An antibody Fv against a bacterial DUF2853 family protein

The starting design is an antibody Fv that sits mainly on loops of a bacterial DUF2853 family protein, using both its heavy chain (HC) and light chain (LC). All structures and binding changes here are computed predictions, not laboratory measurements.

Target: MSDLAEKLAKLKETAEGQLKECGVSNVDQELLESLVNRLRTMVDNKDATLVSGKDASELETVRRNFAEKKLGVTDKDKAMAAINKVAEKMSGIRMKSRPAFYYLVQQELS

Starting design: VH: QVQLVQSGAEVKKPGASVKVSCKAFGYTFTDYFMHWVRQAPGQGLEWVGWINPYNGKTNYAQKFQGRVTMTRDTSISTAYMELSRLRSDDTAVYYCARDSRLGTRLEIWGQGTMVTVSS VL: DIQMTQSPSSVSASVGDRVTIACRASESVYIVLNWYQQRPGKAPQLLIYAADSLESGVPSRFSGSGSGTDFTLTINSLQPEDFATYYCQQSYSNPLTFGGGTKLEIK

Modelled complex:
């Protein structure tokens, strides 16, 4: 019932829709929930819930703060290749969901 | 000096087609979605659709499905909107507008192209 | 489709007045709500994005507020150049939709 819970539920719904659009037929709900919950303090900042697929500094932030810090992938070339592949998969999506983007990056690197 | 420059006014008869161009200056054309918005005389703004210039993907408002085609030529940084089977209620100023980098707002607008449809 | 309803459709005000314009969405757009100003004979210009963020170069007398379905544009100390039509626009989901506009006229 809380306003936060409603906002997170909508963020999750959006991310799941984008994952299915990108060919994920069986979305790992636990992973998606964890990625959505990373944004709970930022949910009112729409820009923080999105990723630009064309901004090199933002993609480097994804590499450093997610691929390296959270996933333990220290091979920069491998991580950036996965990130760029995800950006291409999502190229038809105007507002790329950060949870969906991160989900696909983790999928590429696992 | 980021700007969008549109083609000149058009006068068309019902049943014809019109193709409006929008040339981008001062930024990397393929990095931002391009939108088309129209405004009939004395009326409000109506979204027609967007194109992603990077890969050519589009999304159109339902009322224009089947009549509108949005394309681009990345070699000359130009977006196009073609509207077919014109009717008198298609008379409007047609604007191109560049999205923000994150896809959340229409930051830069062209000067508009008047399309008049009359018998 | 998300319908955007603006009120009032027109308002007469004097220079120096405070003017408030309302915008309501038929379903939640969270904070993905923009405001545009259109002067007569000109293209629209972005004023406010994300409900309350001023676009670069927009005077501080303009402010926005709201989230979910109810939004407000406020102009404090109205200036002669503010006589224009104002549109709200949700950018949350396709199709993007605009309010019907509010024409601000000098008294």
């Amino acid at each position: 019932m809380s306003d936060l819970a409603e906002k997170l539920a909508k963020l999750k719904e959006t991310a799941e829709g984008q994952l299915k659009e990108c060919g994920v037929s069986n979305v790992d709900q636990e992973l998606l929930e964890s990625l959505v919950n990373r944004l709970r303090t930022m949910v009112d900042n729409k820009d923080a819930t999105l990723v630009s697929g064309k901004d090199a500094s933002e993609l480097e932030t994804v590499r450093r703060n997610f691929a390296e810090k959270k996933l333990g992938v220290t091979d920069k070339d491998k991580a950036m290749a996965a990130i760029n592949k995800v950006a291409e998969k999502m190229s038809g999506i105007r507002m790329k969901s950060r949870p969906a983007f991160y989900y696909l990056v983790q999928q590429e690197l696992s | 000096q980021v700007q969008l420059v549109q083609s000149g006014a058009e006068v068309k008869k019902p049943g014809a087609s019109v193709k409006v161009s929008c040339k981008a200056f001062g930024y990397t054309f393929t990095d931002y979605f391009m939108h088309w918005v129209r405004q009939a005389p004395g009326q409000g703004l109506e979204w027609v659709g967007w194109i992603n210039p990077y890969n050519g993907k589009t999304n159109y408002a339902q009322k224009f499905q089947g009549r509108v085609t949005m394309t681009r030529d990345t070699s000359i940084s130009t977006a196009y909107m073609e509207l077919s089977r014109l009717r008198s209620d298609d008379t409007a100023v047609y604007y191109c507008a560049r999205d923000s980098r994150l896809g959340t707002r229409l930051e830069i607008w062209g000067q508009g192209t008047m399309v008049t449809v009359s018998s | 489709d998300i319908q955007m309803t603006q009120s009032p459709s027109s308002v007469s005000a004097s220079v120096g007045d405070r003017v408030t314009i309302a915008c309501r969405a038929s379903e939640s757009v969270y904070i993905v709500l923009n405001w545009y100003q259109q002067r007569p004979g000109k293209a629209p210009q972005l004023l406010i994005y994300a409900a309350d963020s001023l676009e670069s170069g927009v005077p501080s007398r303009f402010s926005g507020s709201g989230s979910g379905t109810d939004f407000t544009l406020t102009i404090n100390s109205l200036q002669p150049e503010d006589f224009a039509t104002y549109y709200c626009q949700q950018s949350y989901s396709n199709p993007l939709t605009f309010g019907g506009g509010t024409k601000l006229e000098i008294k």

Numbering is sequential along each chain, and antibody residues carry an HC or LC label. Target R94 lies against HC F33, HC H35, HC W50 and LC L96, forms a salt bridge with HC D99, and hydrogen bonds to HC G103 and LC S91. Nearby, HC L102 covers target D47, L50, V51 and S52. CDR-H2 reaches target E88, S91 and G92, while CDR-L1 rests against target K46. Each mutant is compared with its parent, the best design so far.

With HC F33I, in CDR-H1, the modelled interaction gets much weaker. The phenylalanine lies against target R94, and isoleucine probably cannot replace the flat aromatic face that suits an arginine. The mutant has no reliable pose, so its contacts are unknown.

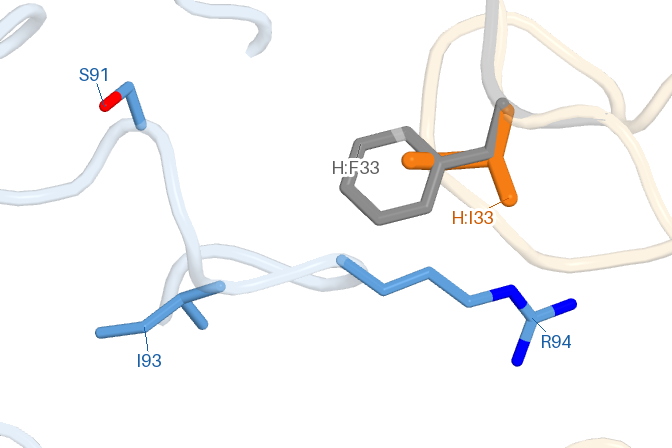
HC F33I laid onto the parent's pose, with the old side chain gray, the new one orange, and target S91, I93 and R94 blue. Dashes in these pictures mark polar contacts in a single prediction; the description keeps to bonds found in a majority of the models.

HC G103E, in CDR-H3, also weakens the modelled interaction sharply. The glycine makes a backbone hydrogen bond with target R94, whereas the glutamate mutant cannot be placed with confidence. Such a close approach may leave no room for a side chain.

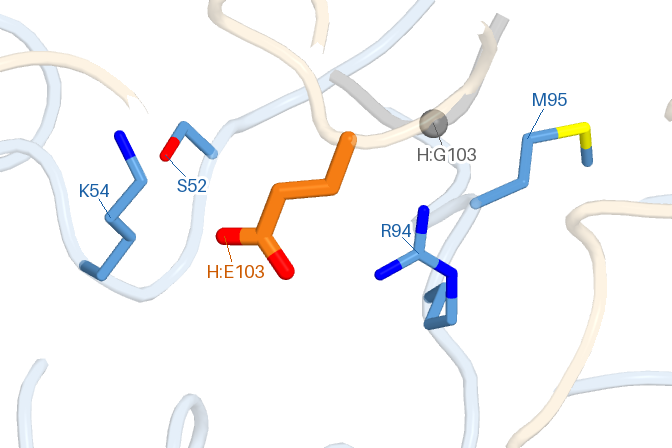
HC G103E with target S52, K54, R94 and M95.

Combining HC F33L, HC Y54A and HC D99G gives a far weaker modelled interaction. The substitutions remove the ring and the salt bridge at target R94, along with a tyrosine that touches target K54 and hydrogen bonds to target E88. No dependable pose emerges, and the three effects cannot be separated.

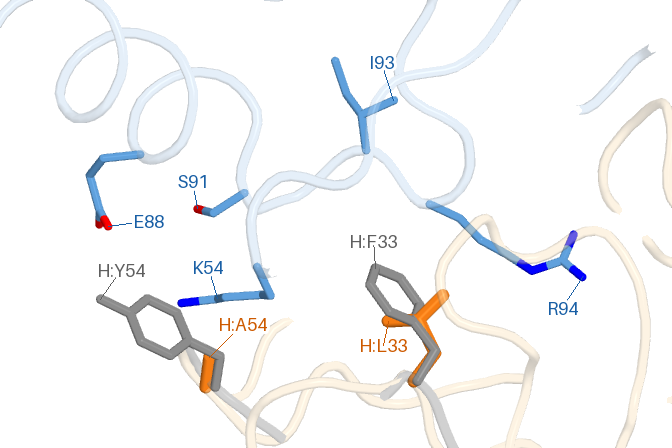
HC F33L and HC Y54A laid onto the parent's pose, with target K54, E88, S91, I93 and R94.

HC G103W leaves the modelled interaction much weaker. Where glycine allows the backbone bond to target R94, tryptophan yields no convincing pose. A neutral ring fares poorly just as glutamate does, which points to crowding more than charge.

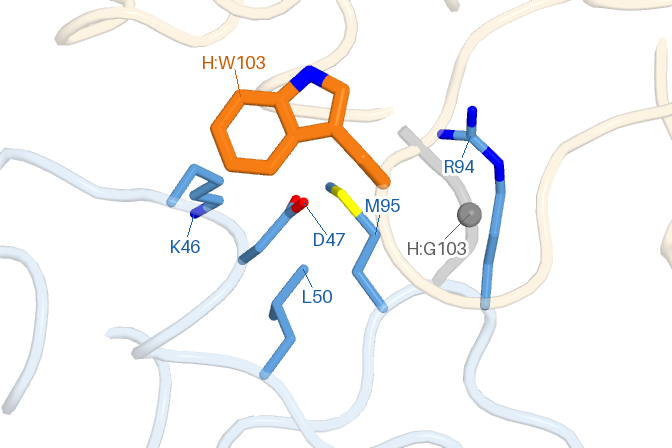
HC G103W laid onto the parent's pose, with target K46, D47, L50, R94 and M95.

With LC S91D, in CDR-L3, the modelled interaction again gets far weaker. The serine hydrogen bonds to target R94, partly through backbone, and the mutant's placement is uncertain. An acid beside an arginine looks attractive, but burying one near HC D99 may cost more than it returns.

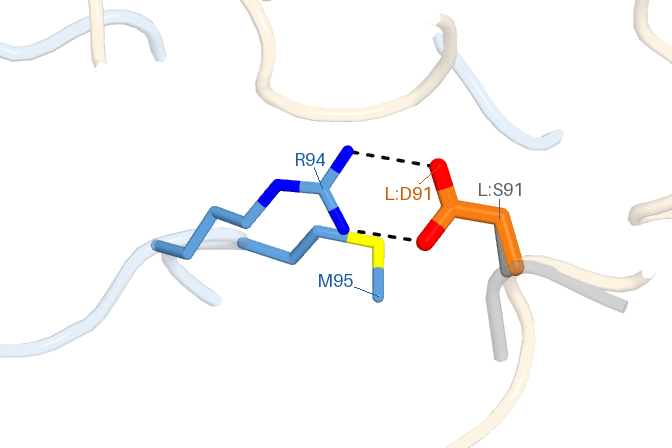
LC S91D with target R94 and M95.

LC V32Y, in CDR-L1, makes the modelled interaction stronger. Valine rests on target K46, while tyrosine hydrogen bonds to target T49 and lies against target M95. Its longer reach and polar tip seem to suit this mixed surface. Elsewhere, LC A50 meets target K46 and HC R101 bonds to the backbone of target K54, although target R94 loses its contact with HC W50 and a bond to LC S91. This mutant becomes the parent.

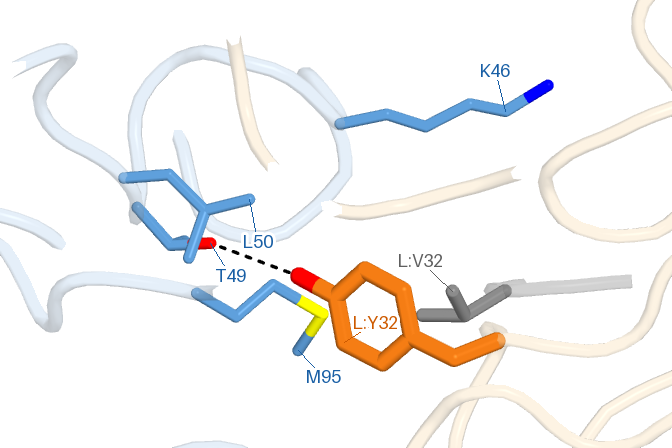
LC V32Y with target K46, T49, L50 and M95.

Together, HC N55H, HC G103Y and LC D52Y weaken the modelled interaction greatly. In the parent, these positions supply a hydrogen bond to target S91, the backbone bond to target R94 and a salt bridge to target K46, respectively. The mutant has no trustworthy pose. Replacing the glycine could be enough to explain that, though the other substitutions may contribute.

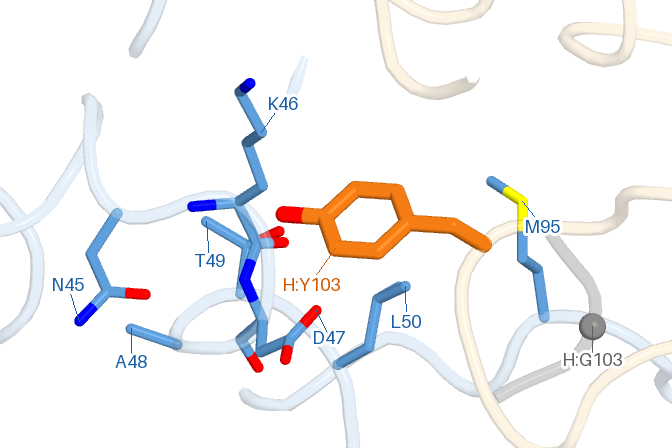
HC G103Y laid onto the parent's pose, with target N45 through L50 and M95.

HC G103A makes the modelled interaction much weaker. The backbone bond to target R94 survives, but HC N52 and HC N55 lose their hydrogen bonds to target S91, and HC R101 leaves target S52. Apparently even a methyl group disturbs how the loops sit, either through crowding or because this turn needs backbone angles that favor glycine.

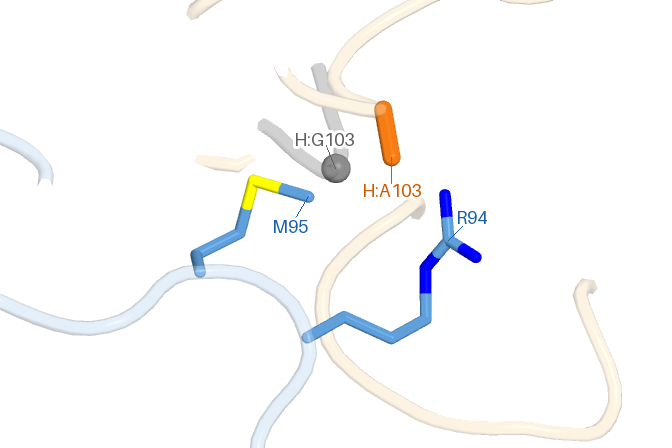
HC G103A with target R94 and M95.

For LC L96F, in CDR-L3, the modelled interaction is far weaker. Leucine lies against target R94, and with phenylalanine the complex has no well-defined arrangement. The larger, stiffer side chain may intrude on the space the arginine occupies.

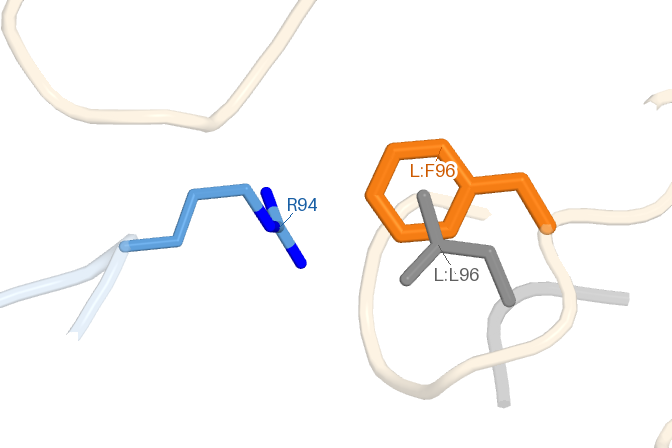
LC L96F with target R94.

HC F33W produces a much weaker modelled interaction. The pose shifts, and the new ring rests on target K54 instead of R94. HC H35 also leaves target R94, and HC N52 loses its bond to target S91. New contacts, including a salt bridge from HC R105 to target D47, do not compensate. The ring's size seems to matter as well as its aromatic character.

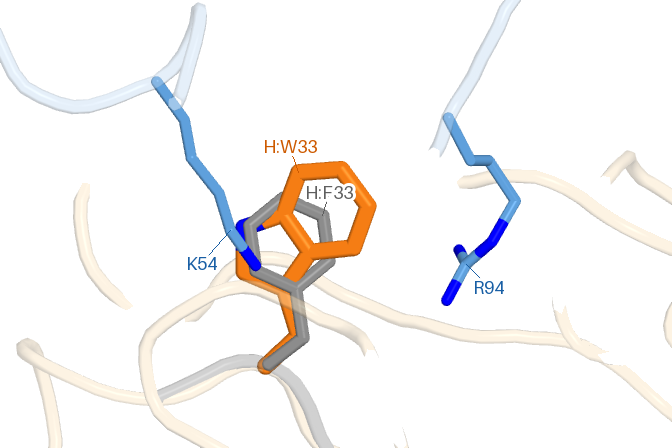
HC F33W with target K54 and R94, the parent laid onto the new pose.

With HC D31E, HC L102Y and LC Y92F, the modelled interaction gets weaker. HC E31 touches target K54 as the aspartate does, and HC Y102 keeps the leucine's contacts while adding a hydrogen bond to target E58. However, LC F92, lacking the hydroxyl, loses a bond to target T14 and only grazes the surface, and HC R101 loses its bond to target K54. These losses may outweigh the gain, but no single substitution can be blamed.

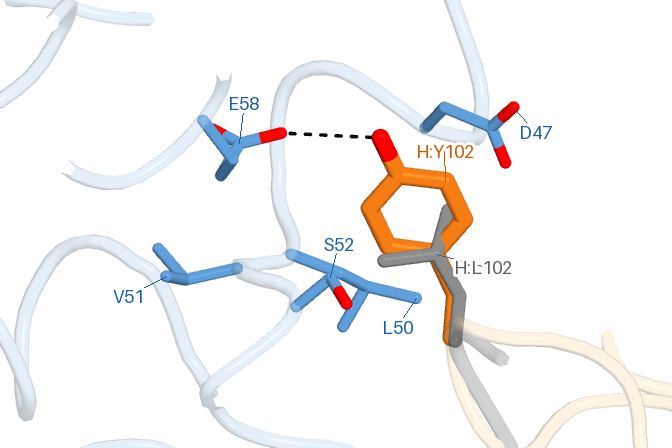
HC L102Y with target D47, L50, V51, S52 and E58.

With HC N55V, in CDR-H2, the modelled interaction gets stronger. Asparagine hydrogen bonds to target S91, whereas valine simply sits against it. HC W50 regains target R94, while HC D99 stops packing there and LC Y32 loses its bond to target T49. A compact nonpolar group may be cheaper to bury than an amide, though the contacts alone do not settle the cause. The substitution is carried forward.

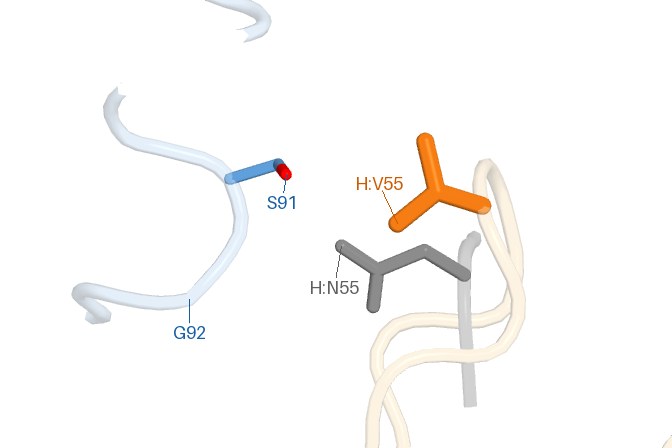
HC N55V with target S91 and G92.

The mutant carrying HC F33E, LC S53E and LC L96Y has a far weaker modelled interaction. HC E33 forms salt bridges with target K54 and R94, LC E53 trades a hydrogen bond to target K46 for a salt bridge, and LC Y96 adds a hydrogen bond to target R94. Yet the pose moves, separating HC D31, HC H35 and HC W50 from target K54, R94 and G92, respectively. The new polar pairs apparently do not repay the lost packing.

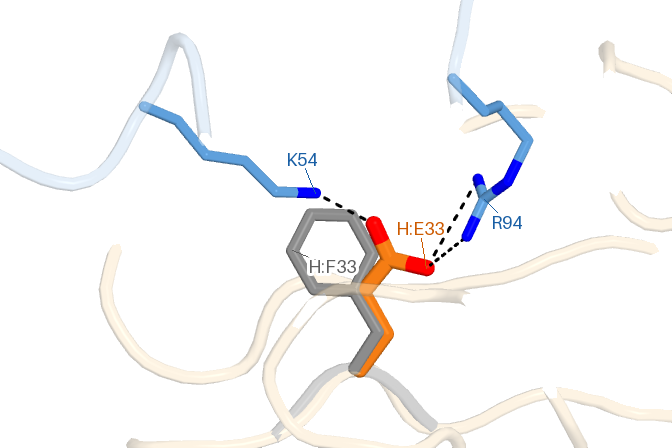
HC F33E in the triple mutant, with target K54 and R94 and the parent laid onto the new pose.

HC F33E alone makes the modelled interaction weaker. Salt bridges to target K54 and R94 again replace the ring's contact, and the pose shifts with the same packing losses. Charge pairing thus seems a poor substitute for phenylalanine here. The drop is smaller than in the triple mutant, suggesting that one or both LC substitutions do further harm there.

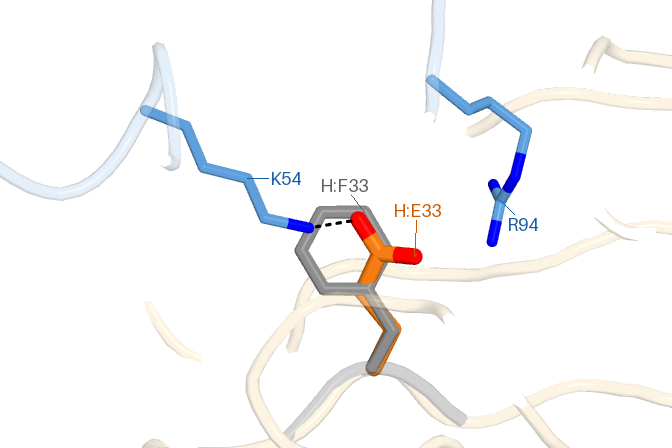
HC F33E alone, with target K54 and R94 and the parent laid onto the new pose.

HC D31E, HC N52A and LC P95H together strengthen the modelled interaction. HC E31 stays against target K54. HC A52 gives up the asparagine's bond to the backbone of target S91 and only brushes that loop, and LC H95, like the proline, makes no persistent contact. Around them, HC F33 gains target G92 and HC Y54 moves from target K54 to hydrogen bond with target E88, while HC H35 leaves target R94. The small alanine may let its neighbors settle closer, but no substitution is tested alone. All three pass into the parent.

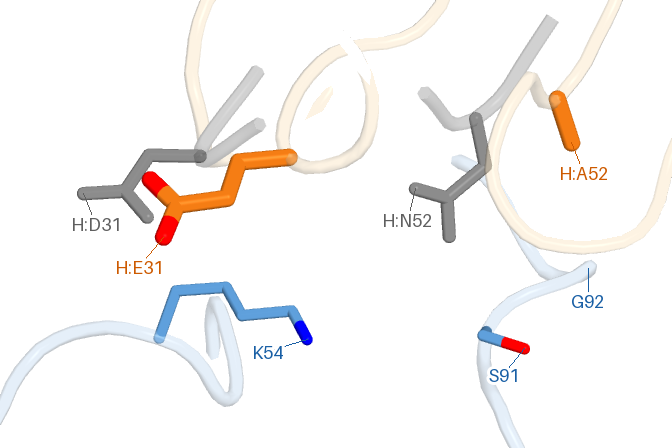
HC D31E and HC N52A with target K54, S91 and G92.

HC L102M leaves the modelled interaction essentially unchanged. Methionine covers target D47, L50, V51 and S52 just as leucine does, as one might expect from a similarly sized hydrophobic side chain. The parent keeps its leucine.

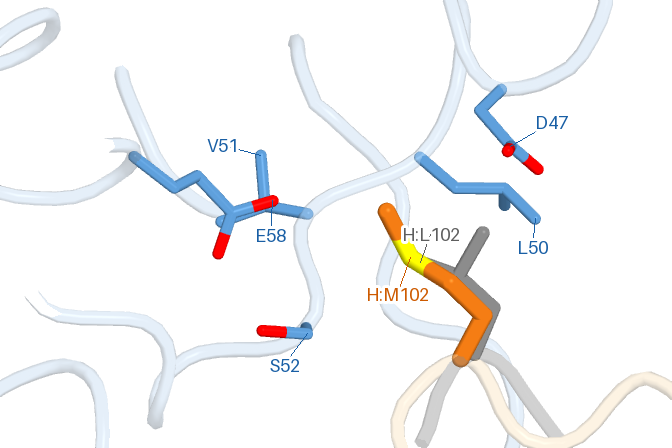
HC L102M with target D47, L50, V51, S52 and E58.

The best design overall carries HC D31E, HC N52A, HC N55V, LC V32Y and LC P95H. Its interface is confidently predicted, and its modelled interaction is far stronger than that of the starting design.

Final design: VH: QVQLVQSGAEVKKPGASVKVSCKAFGYTFTEYFMHWVRQAPGQGLEWVGWIAPYVGKTNYAQKFQGRVTMTRDTSISTAYMELSRLRSDDTAVYYCARDSRLGTRLEIWGQGTMVTVSS VL: DIQMTQSPSSVSASVGDRVTIACRASESVYIYLNWYQQRPGKAPQLLIYAADSLESGVPSRFSGSGSGTDFTLTINSLQPEDFATYYCQQSYSNHLTFGGGTKLEIK

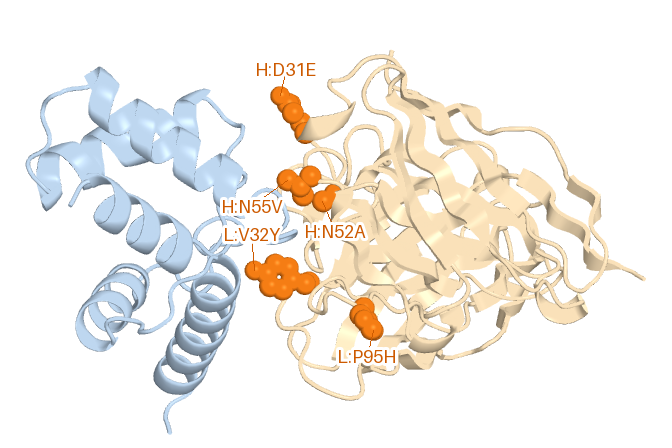
The final complex, with the target pale blue, the Fv pale orange and side chains that differ from the start as orange spheres.

The predictions favor a binder that fits closely around target R94, with phenylalanine at HC 33, glycine at HC 103, HC W50 alongside, and hydrogen bonds from LC S91, LC S93 and LC N94. Beside this center, they favor leucine or methionine at HC 102 over the target loop from D47 to S52, and tyrosine at LC 32 reaching target T49, L50 and M95. LC D52 and LC S53 provide polar partners for target K46. Near target S91, valine is preferred to asparagine at HC 55, and alanine at HC 52 is accommodated, at least in combination, with HC Y54 bonding to target E88.

The predictions argue against adding a side chain at HC 103, changing the ring at HC 33, placing aspartate at LC 91 or putting an aromatic residue at LC 96. Extra salt bridges and hydrogen bonds are no guarantee of a stronger modelled interaction. The predicted gains come from keeping the residues around target R94 and adjusting those on its flanks.